Researcher: What is the target?

Modeller: D-alanine--D-alanine ligase from Deinococci, an enzyme that makes a dipeptide for the bacterial cell wall.

Researcher: The target sequence is MKKRILLLAGGQSGEHEVSLMSARSVLAALPRDQFDVTPVVISKQGRWLPPTDTVRALETGVSAPGGDLVLHRAASAEGYDAVFPLLHGPMGEDGTIQGLLTLAGIPFVGSGVLGSAASMDKVMTKQVLASAGIPQVAWRLAVRREWAQNPDAVRARAHDLGFPLFVKPANLGSSVGISKVHGPDELDAALTLAFSLDRRVILEAMTAHKPREVEVGILGNDAPIASPVGELSFAAEFYDYATKYTEGQATMHIPAPLPAEVAARVRELALQAFLALDCAGLARVDFFYVEETGELFLNEVNTMPGFTTTSMYPKLFGAAGLSYSELVTRLVELALERR

The starting design, a 94-residue minibinder, is SEDEDKNKEYIKNLIKIIKKLIKNMKEEGMDEEFIKEGEYLLKILEKAYKEGLSLSKLKKEYGNDFFFLLAKYVAFPFGKSTDSVAQMLWYMED

A model of the two together, with the target as the first chain:
Amino acid sequence: MKKRILLLAGGQSGEHEVSLMSARSVLAALPRDQFDVTPVVISKQGRWLPPTDTVRALETGVSAPGGDLVLHRAASAEGYDAVFPLLHGPMGEDGTIQGLLTLAGIPFVGSGVLGSAASMDKVMTKQVLASAGIPQVAWRLAVRREWAQNPDAVRARAHDLGFPLFVKPANLGSSVGISKVHGPDELDAALTLAFSLDRRVILEAMTAHKPREVEVGILGNDAPIASPVGELSFAAEFYDYATKYTEGQATMHIPAPLPAEVAARVRELALQAFLALDCAGLARVDFFYVEETGELFLNEVNTMPGFTTTSMYPKLFGAAGLSYSELVTRLVELALERR
Amino acid sequence: SEDEDKNKEYIKNLIKIIKKLIKNMKEEGMDEEFIKEGEYLLKILEKAYKEGLSLSKLKKEYGNDFFFLLAKYVAFPFGKSTDSVAQMLWYMED
Repeated sequence: MKKRILLLAGGQSGEHEVSLMSARSVLAALPRDQFDVTPVVISKQGRWLPPTDTVRALETGVSAPGGDLVLHRAASAEGYDAVFPLLHGPMGEDGTIQGLLTLAGIPFVGSGVLGSAASMDKVMTKQVLASAGIPQVAWRLAVRREWAQNPDAVRARAHDLGFPLFVKPANLGSSVGISKVHGPDELDAALTLAFSLDRRVILEAMTAHKPREVEVGILGNDAPIASPVGELSFAAEFYDYATKYTEGQATMHIPAPLPAEVAARVRELALQAFLALDCAGLARVDFFYVEETGELFLNEVNTMPGFTTTSMYPKLFGAAGLSYSELVTRLVELALERR
Repeated sequence: SEDEDKNKEYIKNLIKIIKKLIKNMKEEGMDEEFIKEGEYLLKILEKAYKEGLSLSKLKKEYGNDFFFLLAKYVAFPFGKSTDSVAQMLWYMED
């Protein structure tokens, strides 16, 4: 009997459109001789759309108004063997949908409640990685109550880090609140903005030299594997170094042009981070590499990265010889292992 | 200057990314409002390229909302987080 898969797409985040495109790709790629796939689009208002409206949303990228909001029915274990919650950003990567699916008793692709929440929250990620000895840029925590009651203590933390620095809300879904602070004159405005979005805020040093941003895909549960390392480049200099092409993307390099020992270290650190954060199924792990010093710093762990045919995560595993169809099949198999 | 040439090359590459994204979105019939946002970004980037404006000058003129929107649309075709792209754009602003 074919496994019955519920594919969730869209969602309440600013990544709604990416999720719809990812879902088109996954729906087309899951082998129909193995899987019976039912897509459901969740509107930007959190409504679970009926079949006709789901198809229209996937075809047009526009969610119809309305739809039924009966969460317990939509989350029922009846009729499905696993869920593919292809939802990016808030509600999709923060433990929210994972909590619903856990209560429904249905296995699902990707990290569970803990792994999703810990990876989405920059404070929890940084604390777990510090305990695991995984390198990060220098950082300080500040909380809204401190900023209100003793702002000079918060300012002193920024001065200790030095300028320029980033001010970031703790939760990854609040990217509008990230500011580069060039000096003391800009600090109060940046903190006020960030604290309007989150009660916890990260002050994070910028690297002394412009870093390269590199990433690696992780696939598996308790014995995960790492992809080749990739790099997205905006600079003309990287065009001159591109010795391996990725189809359809002139600015994407897989493998990234790194010394072999650096690439190996990136892959090793990514596997350690994945396990330390209790991730499962998949993640994309992003690093800063400072060529001048040889330093590596883990920047982010993304537990449900973009998944279109041009997205970095599937391209990384494509370079390892795993077709898009094989990759999504493996993800469903990994979900079923975790029943 | 050397900094102006580097900035112009970065803007040129961003224009290429956004143009390809807009083309692909139209071919796939994506959300018209999403396409309009991309076209808005493209207009501003093309003006900046023609006038030699830096990313930091664009941020001053159009605010953080512009920078966030730019990061979102640059991240979109590569399936990257908006946060990571925003940080890299901040490293490139000058």

What is the site like?

Modeller: It spans the target's helical Glu17, Val18 and Met21, a loop carrying Phe234, and strands bearing aromatic Phe166 and Phe288 and acidic Glu213, Glu215 and Glu300. All structures and binding effects here are computed predictions, and none is measured.

Researcher: The first round is K6G, in the binder's first helix. What happens?

Modeller: It ranks about the same, so the starting design remains the parent, our running best. Lys6 only grazes the target's Glu237 and glycine makes no lasting contact, so there seems little to lose.

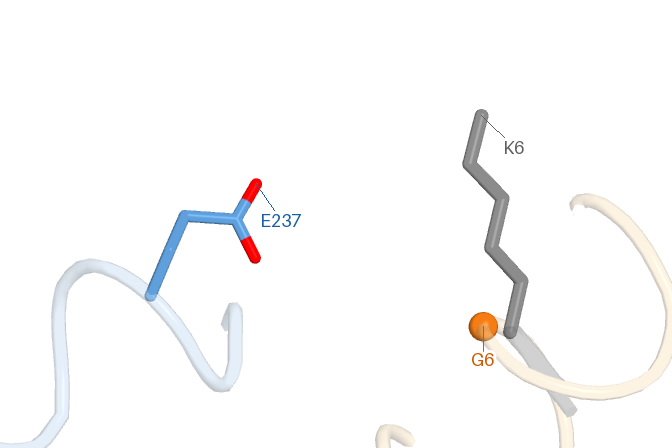
K6G near the target's Glu237, with the old side chain gray, the new one orange and target residues blue. Here and below, any dashes link polar atoms that lie close in one sampled model; some don't hold up in repeat predictions, and the text doesn't count them.

Researcher: And G79H, in the loop between binder helices four and five?

Modeller: Computed binding drops sharply, and the parent stays. Gly79 makes backbone hydrogen bonds to the target's Arg284 and Gly306. Histidine instead meets Val18, Thr308 and Ser311, and the binder's neighbouring Phe78 loses its backbone bond to Met312. A side chain probably keeps the loop from seating closely.

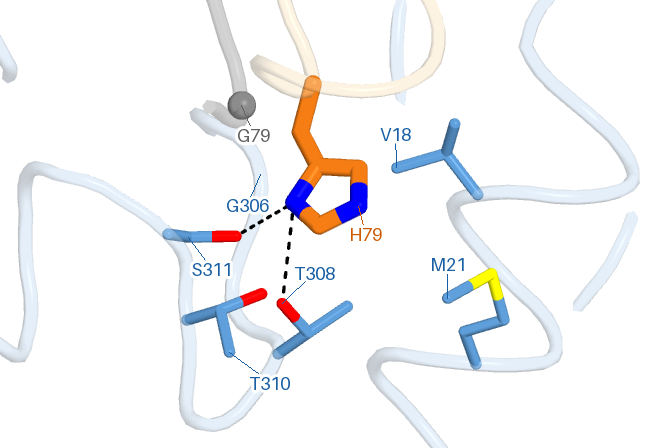
G79H with the target's Val18, Gly306, Thr308 and Ser311.

Researcher: What about Q87R, in helix five?

Modeller: It ranks far worse and is discarded. Gln87 lies against the target's Phe166 and Phe288 and hydrogen-bonds to Lys168. Arginine keeps the aromatic contacts and gains a salt bridge to Glu204, but puts positive charge beside Lys168. Trading a hydrogen bond for repulsion likely outweighs the gain.

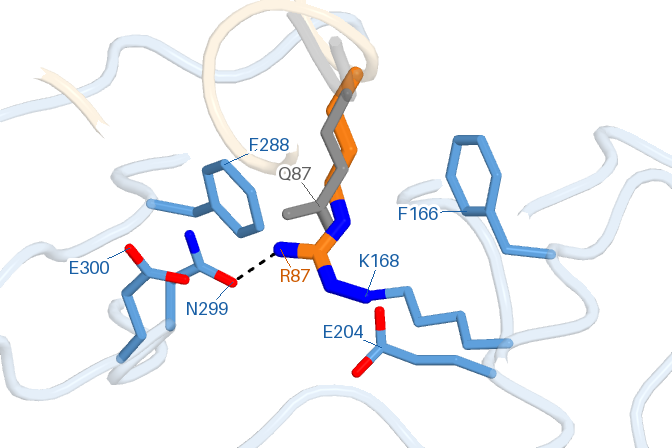
Q87R with the target's Phe166, Lys168, Glu204 and Phe288.

Researcher: How does K16N+D83S do, in helices one and five?

Modeller: The predicted effect is positive, and this becomes the parent. Lys16 has no stable contact, and asparagine only brushes the target's Gly248 and Gln249. Asp83 pairs with the target's Lys122 and touches Leu172, Ser175 and Ile178, but sits near negative Glu300. Serine gives up those contacts and hydrogen-bonds to Glu300, while the binder's Lys80 gains a salt bridge to Asp286. Relief of repulsion is plausible, though neither mutation is tested alone.

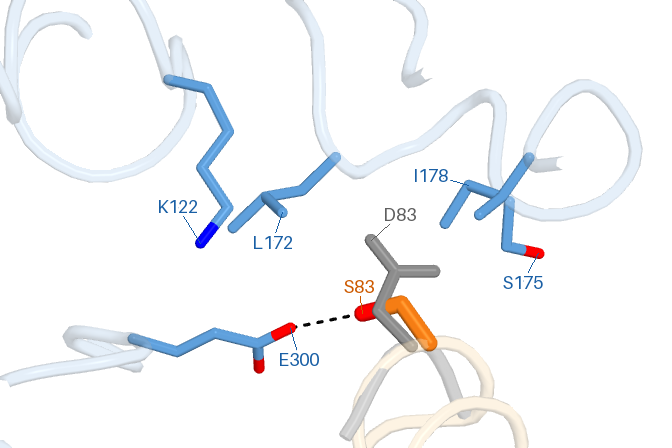
D83S with the target's Lys122, Leu172, Ser175, Ile178 and Glu300.

Researcher: What does G79T do in the binder's loop?

Modeller: It ranks far below the parent and is dropped. Threonine touches the target's Val18 and Gly306 and bonds to Ser311, but glycine's backbone bonds vanish and the binder shifts. Two quite different side chains now cost the same bonds, suggesting this spot needs glycine's small size or flexibility.

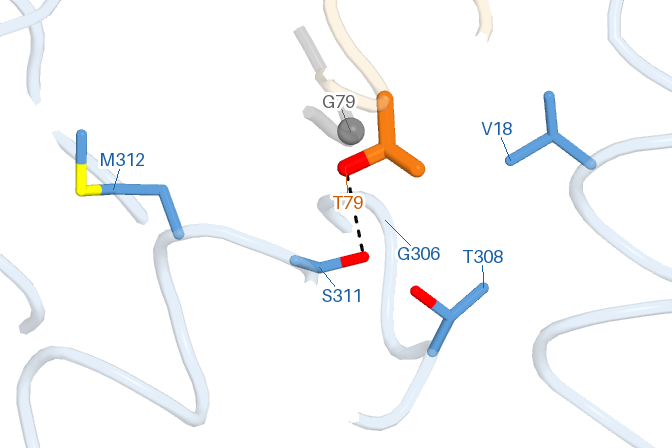
G79T with the target's Val18, Gly306 and Ser311.

Researcher: And F76M, in helix four?

Modeller: Computed binding holds level, so the parent keeps Phe76. The ring rests on the target's Glu17 and Val18, whereas methionine reaches Val18 and Met21. Either hydrophobic side chain apparently covers this patch adequately.

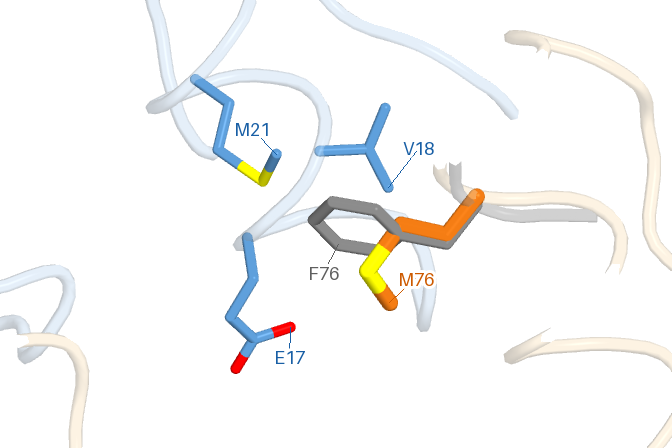
F76M with the target's Glu17, Val18 and Met21.

Researcher: What comes of Y91G, in helix five?

Modeller: The predicted effect is strongly negative, so tyrosine stays. Its ring nestles among the target's Phe166, Met206, Pro211 and Phe288, and it hydrogen-bonds to Thr207. Glycine offers only a backbone bond to Lys210, presumably leaving that pocket empty.

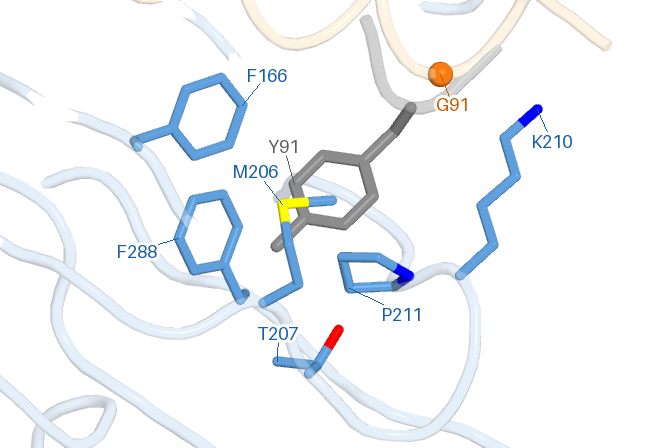
Y91G with the target's Phe166, Met206, Thr207, Lys210, Pro211 and Phe288.

Researcher: How about I17Y+F76M, in helices one and four?

Modeller: The pair ranks worse and is set aside. Like Ile17, tyrosine contacts the target's Phe234 and Ala250, and it adds Gly248. Met76 keeps only Val18, and the binder's Lys80 loses its bridge to Asp286. Since F76M alone is neutral, suspicion falls on the bulkier tyrosine or the combination, though the local contacts show no clear cause.

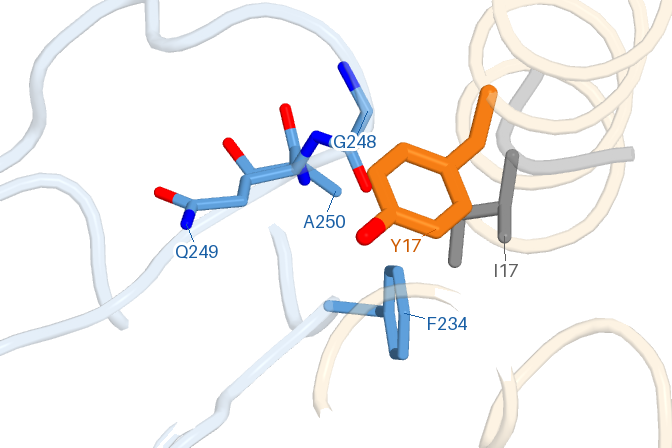
I17Y with the target's Phe234, Gly248 and Ala250.

Researcher: And K20E+Y91G, in helices one and five?

Modeller: Computed binding falls steeply, leaving the parent unchanged. Lys20 forms a salt bridge with the target's Glu247, whereas glutamate merely skims Gln249. Gly91 again gives up tyrosine's pocket contacts. Y91G causes a large drop by itself, so the cost of the charge reversal is unclear.

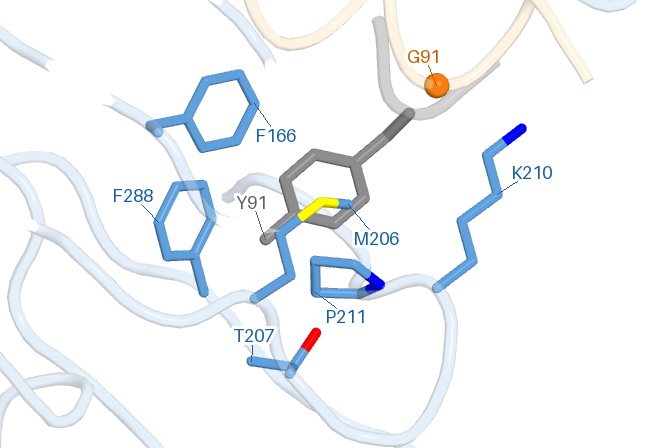
Y91G, from K20E+Y91G, with the target's Phe166, Met206, Thr207, Pro211 and Phe288.

Researcher: What happens with E9P+S81I, in helix one and the loop before helix five?

Modeller: It ranks much worse and is not kept. Glu9 has no persistent contact, and proline hardly reaches the target's Ala236. Ser81 hydrogen-bonds to the target's Glu300, while isoleucine leans on Glu15 and His88 instead, and the binder moves. Proline may disturb the helix, or isoleucine may fit this polar spot poorly; the round cannot separate them.

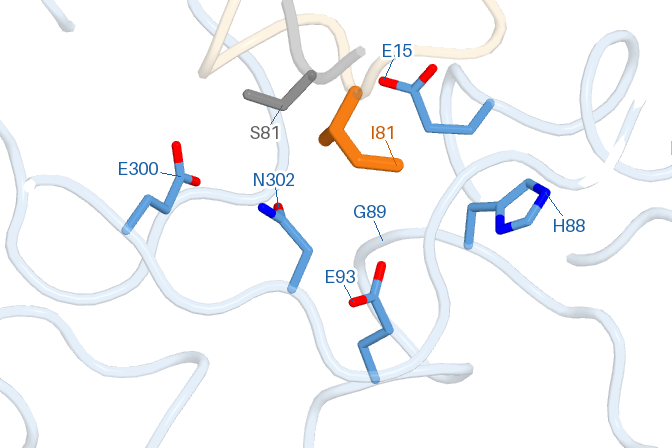
S81I with the target's Glu15, His88 and Glu300.

Researcher: What about V74D, in helix four?

Modeller: The predicted effect is large and negative, so valine remains. Val74 sits against the target's Phe234, which aspartate scarcely contacts. The binder's Ile17 and Asn13 lose their hold on Phe234 too. A charge probably disrupts the hydrophobic cluster around that ring.

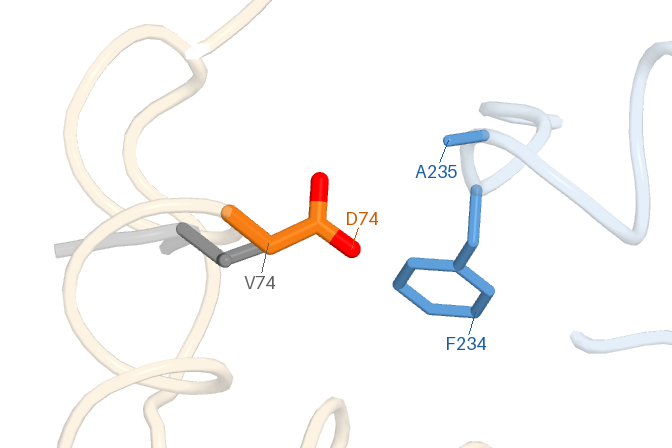
V74D with the target's Phe234 and Ala235.

Researcher: And P77Y, also in helix four?

Modeller: Computed binding goes up, making this the new parent. Tyrosine retains proline's backbone hydrogen bond to the target's Thr310 and adds packing against that residue. The binder's Leu14 now reaches Phe234 and its Lys80 reaches Met312, though some other contacts, including those to Ala250, go. Covering more surface while keeping the bond may explain the gain.

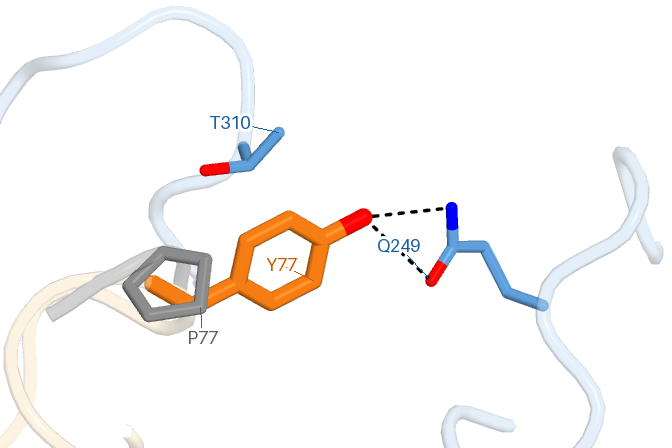
P77Y with the target's Gln249 and Thr310.

Researcher: How does E28N fare, in helix one?

Modeller: The ranking is essentially unchanged, and the parent stands. Glu28 touches the target's Met21 and forms a salt bridge with Arg24. Asparagine hydrogen-bonds to Arg24 and lies against it, so a neutral polar partner seems sufficient.

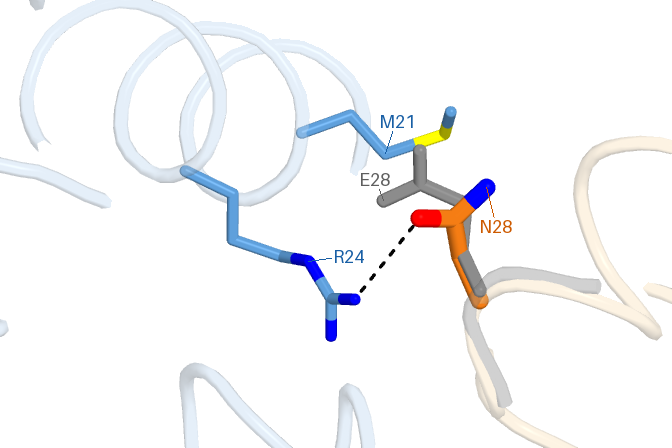
E28N with the target's Met21 and Arg24.

Researcher: And S84T, in helix five?

Modeller: The predicted effect is neutral, so serine stays. Ser84 bonds to the target's Glu300 through its backbone. Threonine hydrogen-bonds to Asp286, Asn299 and Glu300 and touches Glu213, while the binder's Lys80 loses Met312. The contacts do not explain why the extra bonds bring no gain.

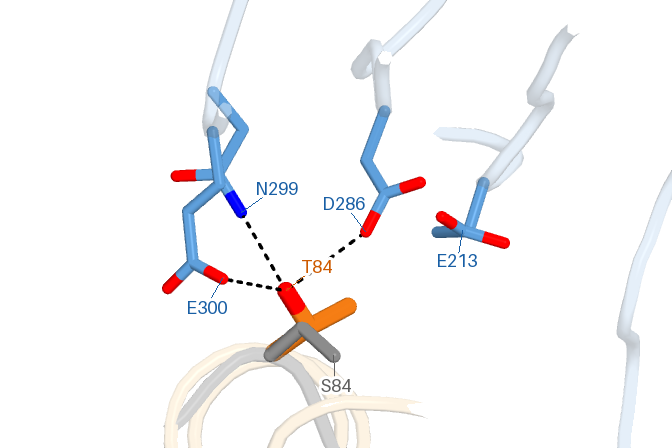
S84T with the target's Glu213, Asp286, Asn299 and Glu300.

Researcher: Which design is best overall?

Modeller: The one carrying K16N+D83S+P77Y, which ranks far better than the start and has a confidently predicted interface. Its sequence is SEDEDKNKEYIKNLINIIKKLIKNMKEEGMDEEFIKEGEYLLKILEKAYKEGLSLSKLKKEYGNDFFFLLAKYVAFYFGKSTSSVAQMLWYMED

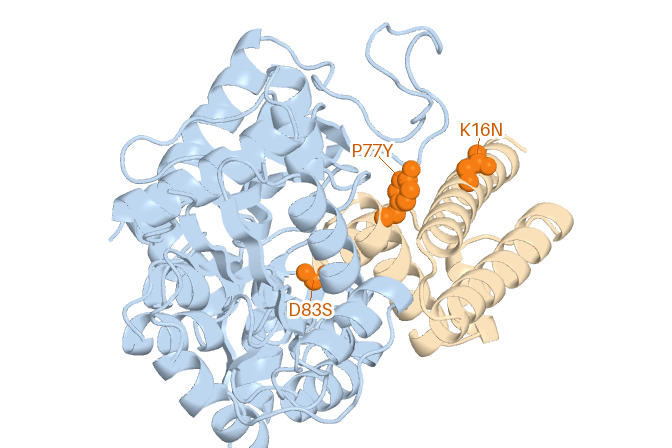
The final complex, with the target pale blue, the binder pale orange and side chains that differ from the start as orange spheres.

Researcher: So what does this target want from a binder?

Modeller: The predictions favor glycine at binder position 79, bonding through its backbone to the target's Arg284 and Gly306, and tyrosine at 91, filling the pocket by Phe166 and Phe288. They favor hydrophobic Val74 and Ile17 against the target's Phe234, neutral Gln87 beside Lys168, and tyrosine over proline at 77, against Thr310.

Small hydroxyl side chains at binder positions 81 and 83 appear to suit the target's Glu300, though that evidence comes from paired mutations. The binder's Lys80 pairs with the nearby acidic residues but is never varied. Positions 6, 28, 76 and 84 tolerate the substitutions tried.

The predictions argue against a side chain at 79, positive charge at 87, negative charge at 74, and emptying the pocket that Tyr91 fills.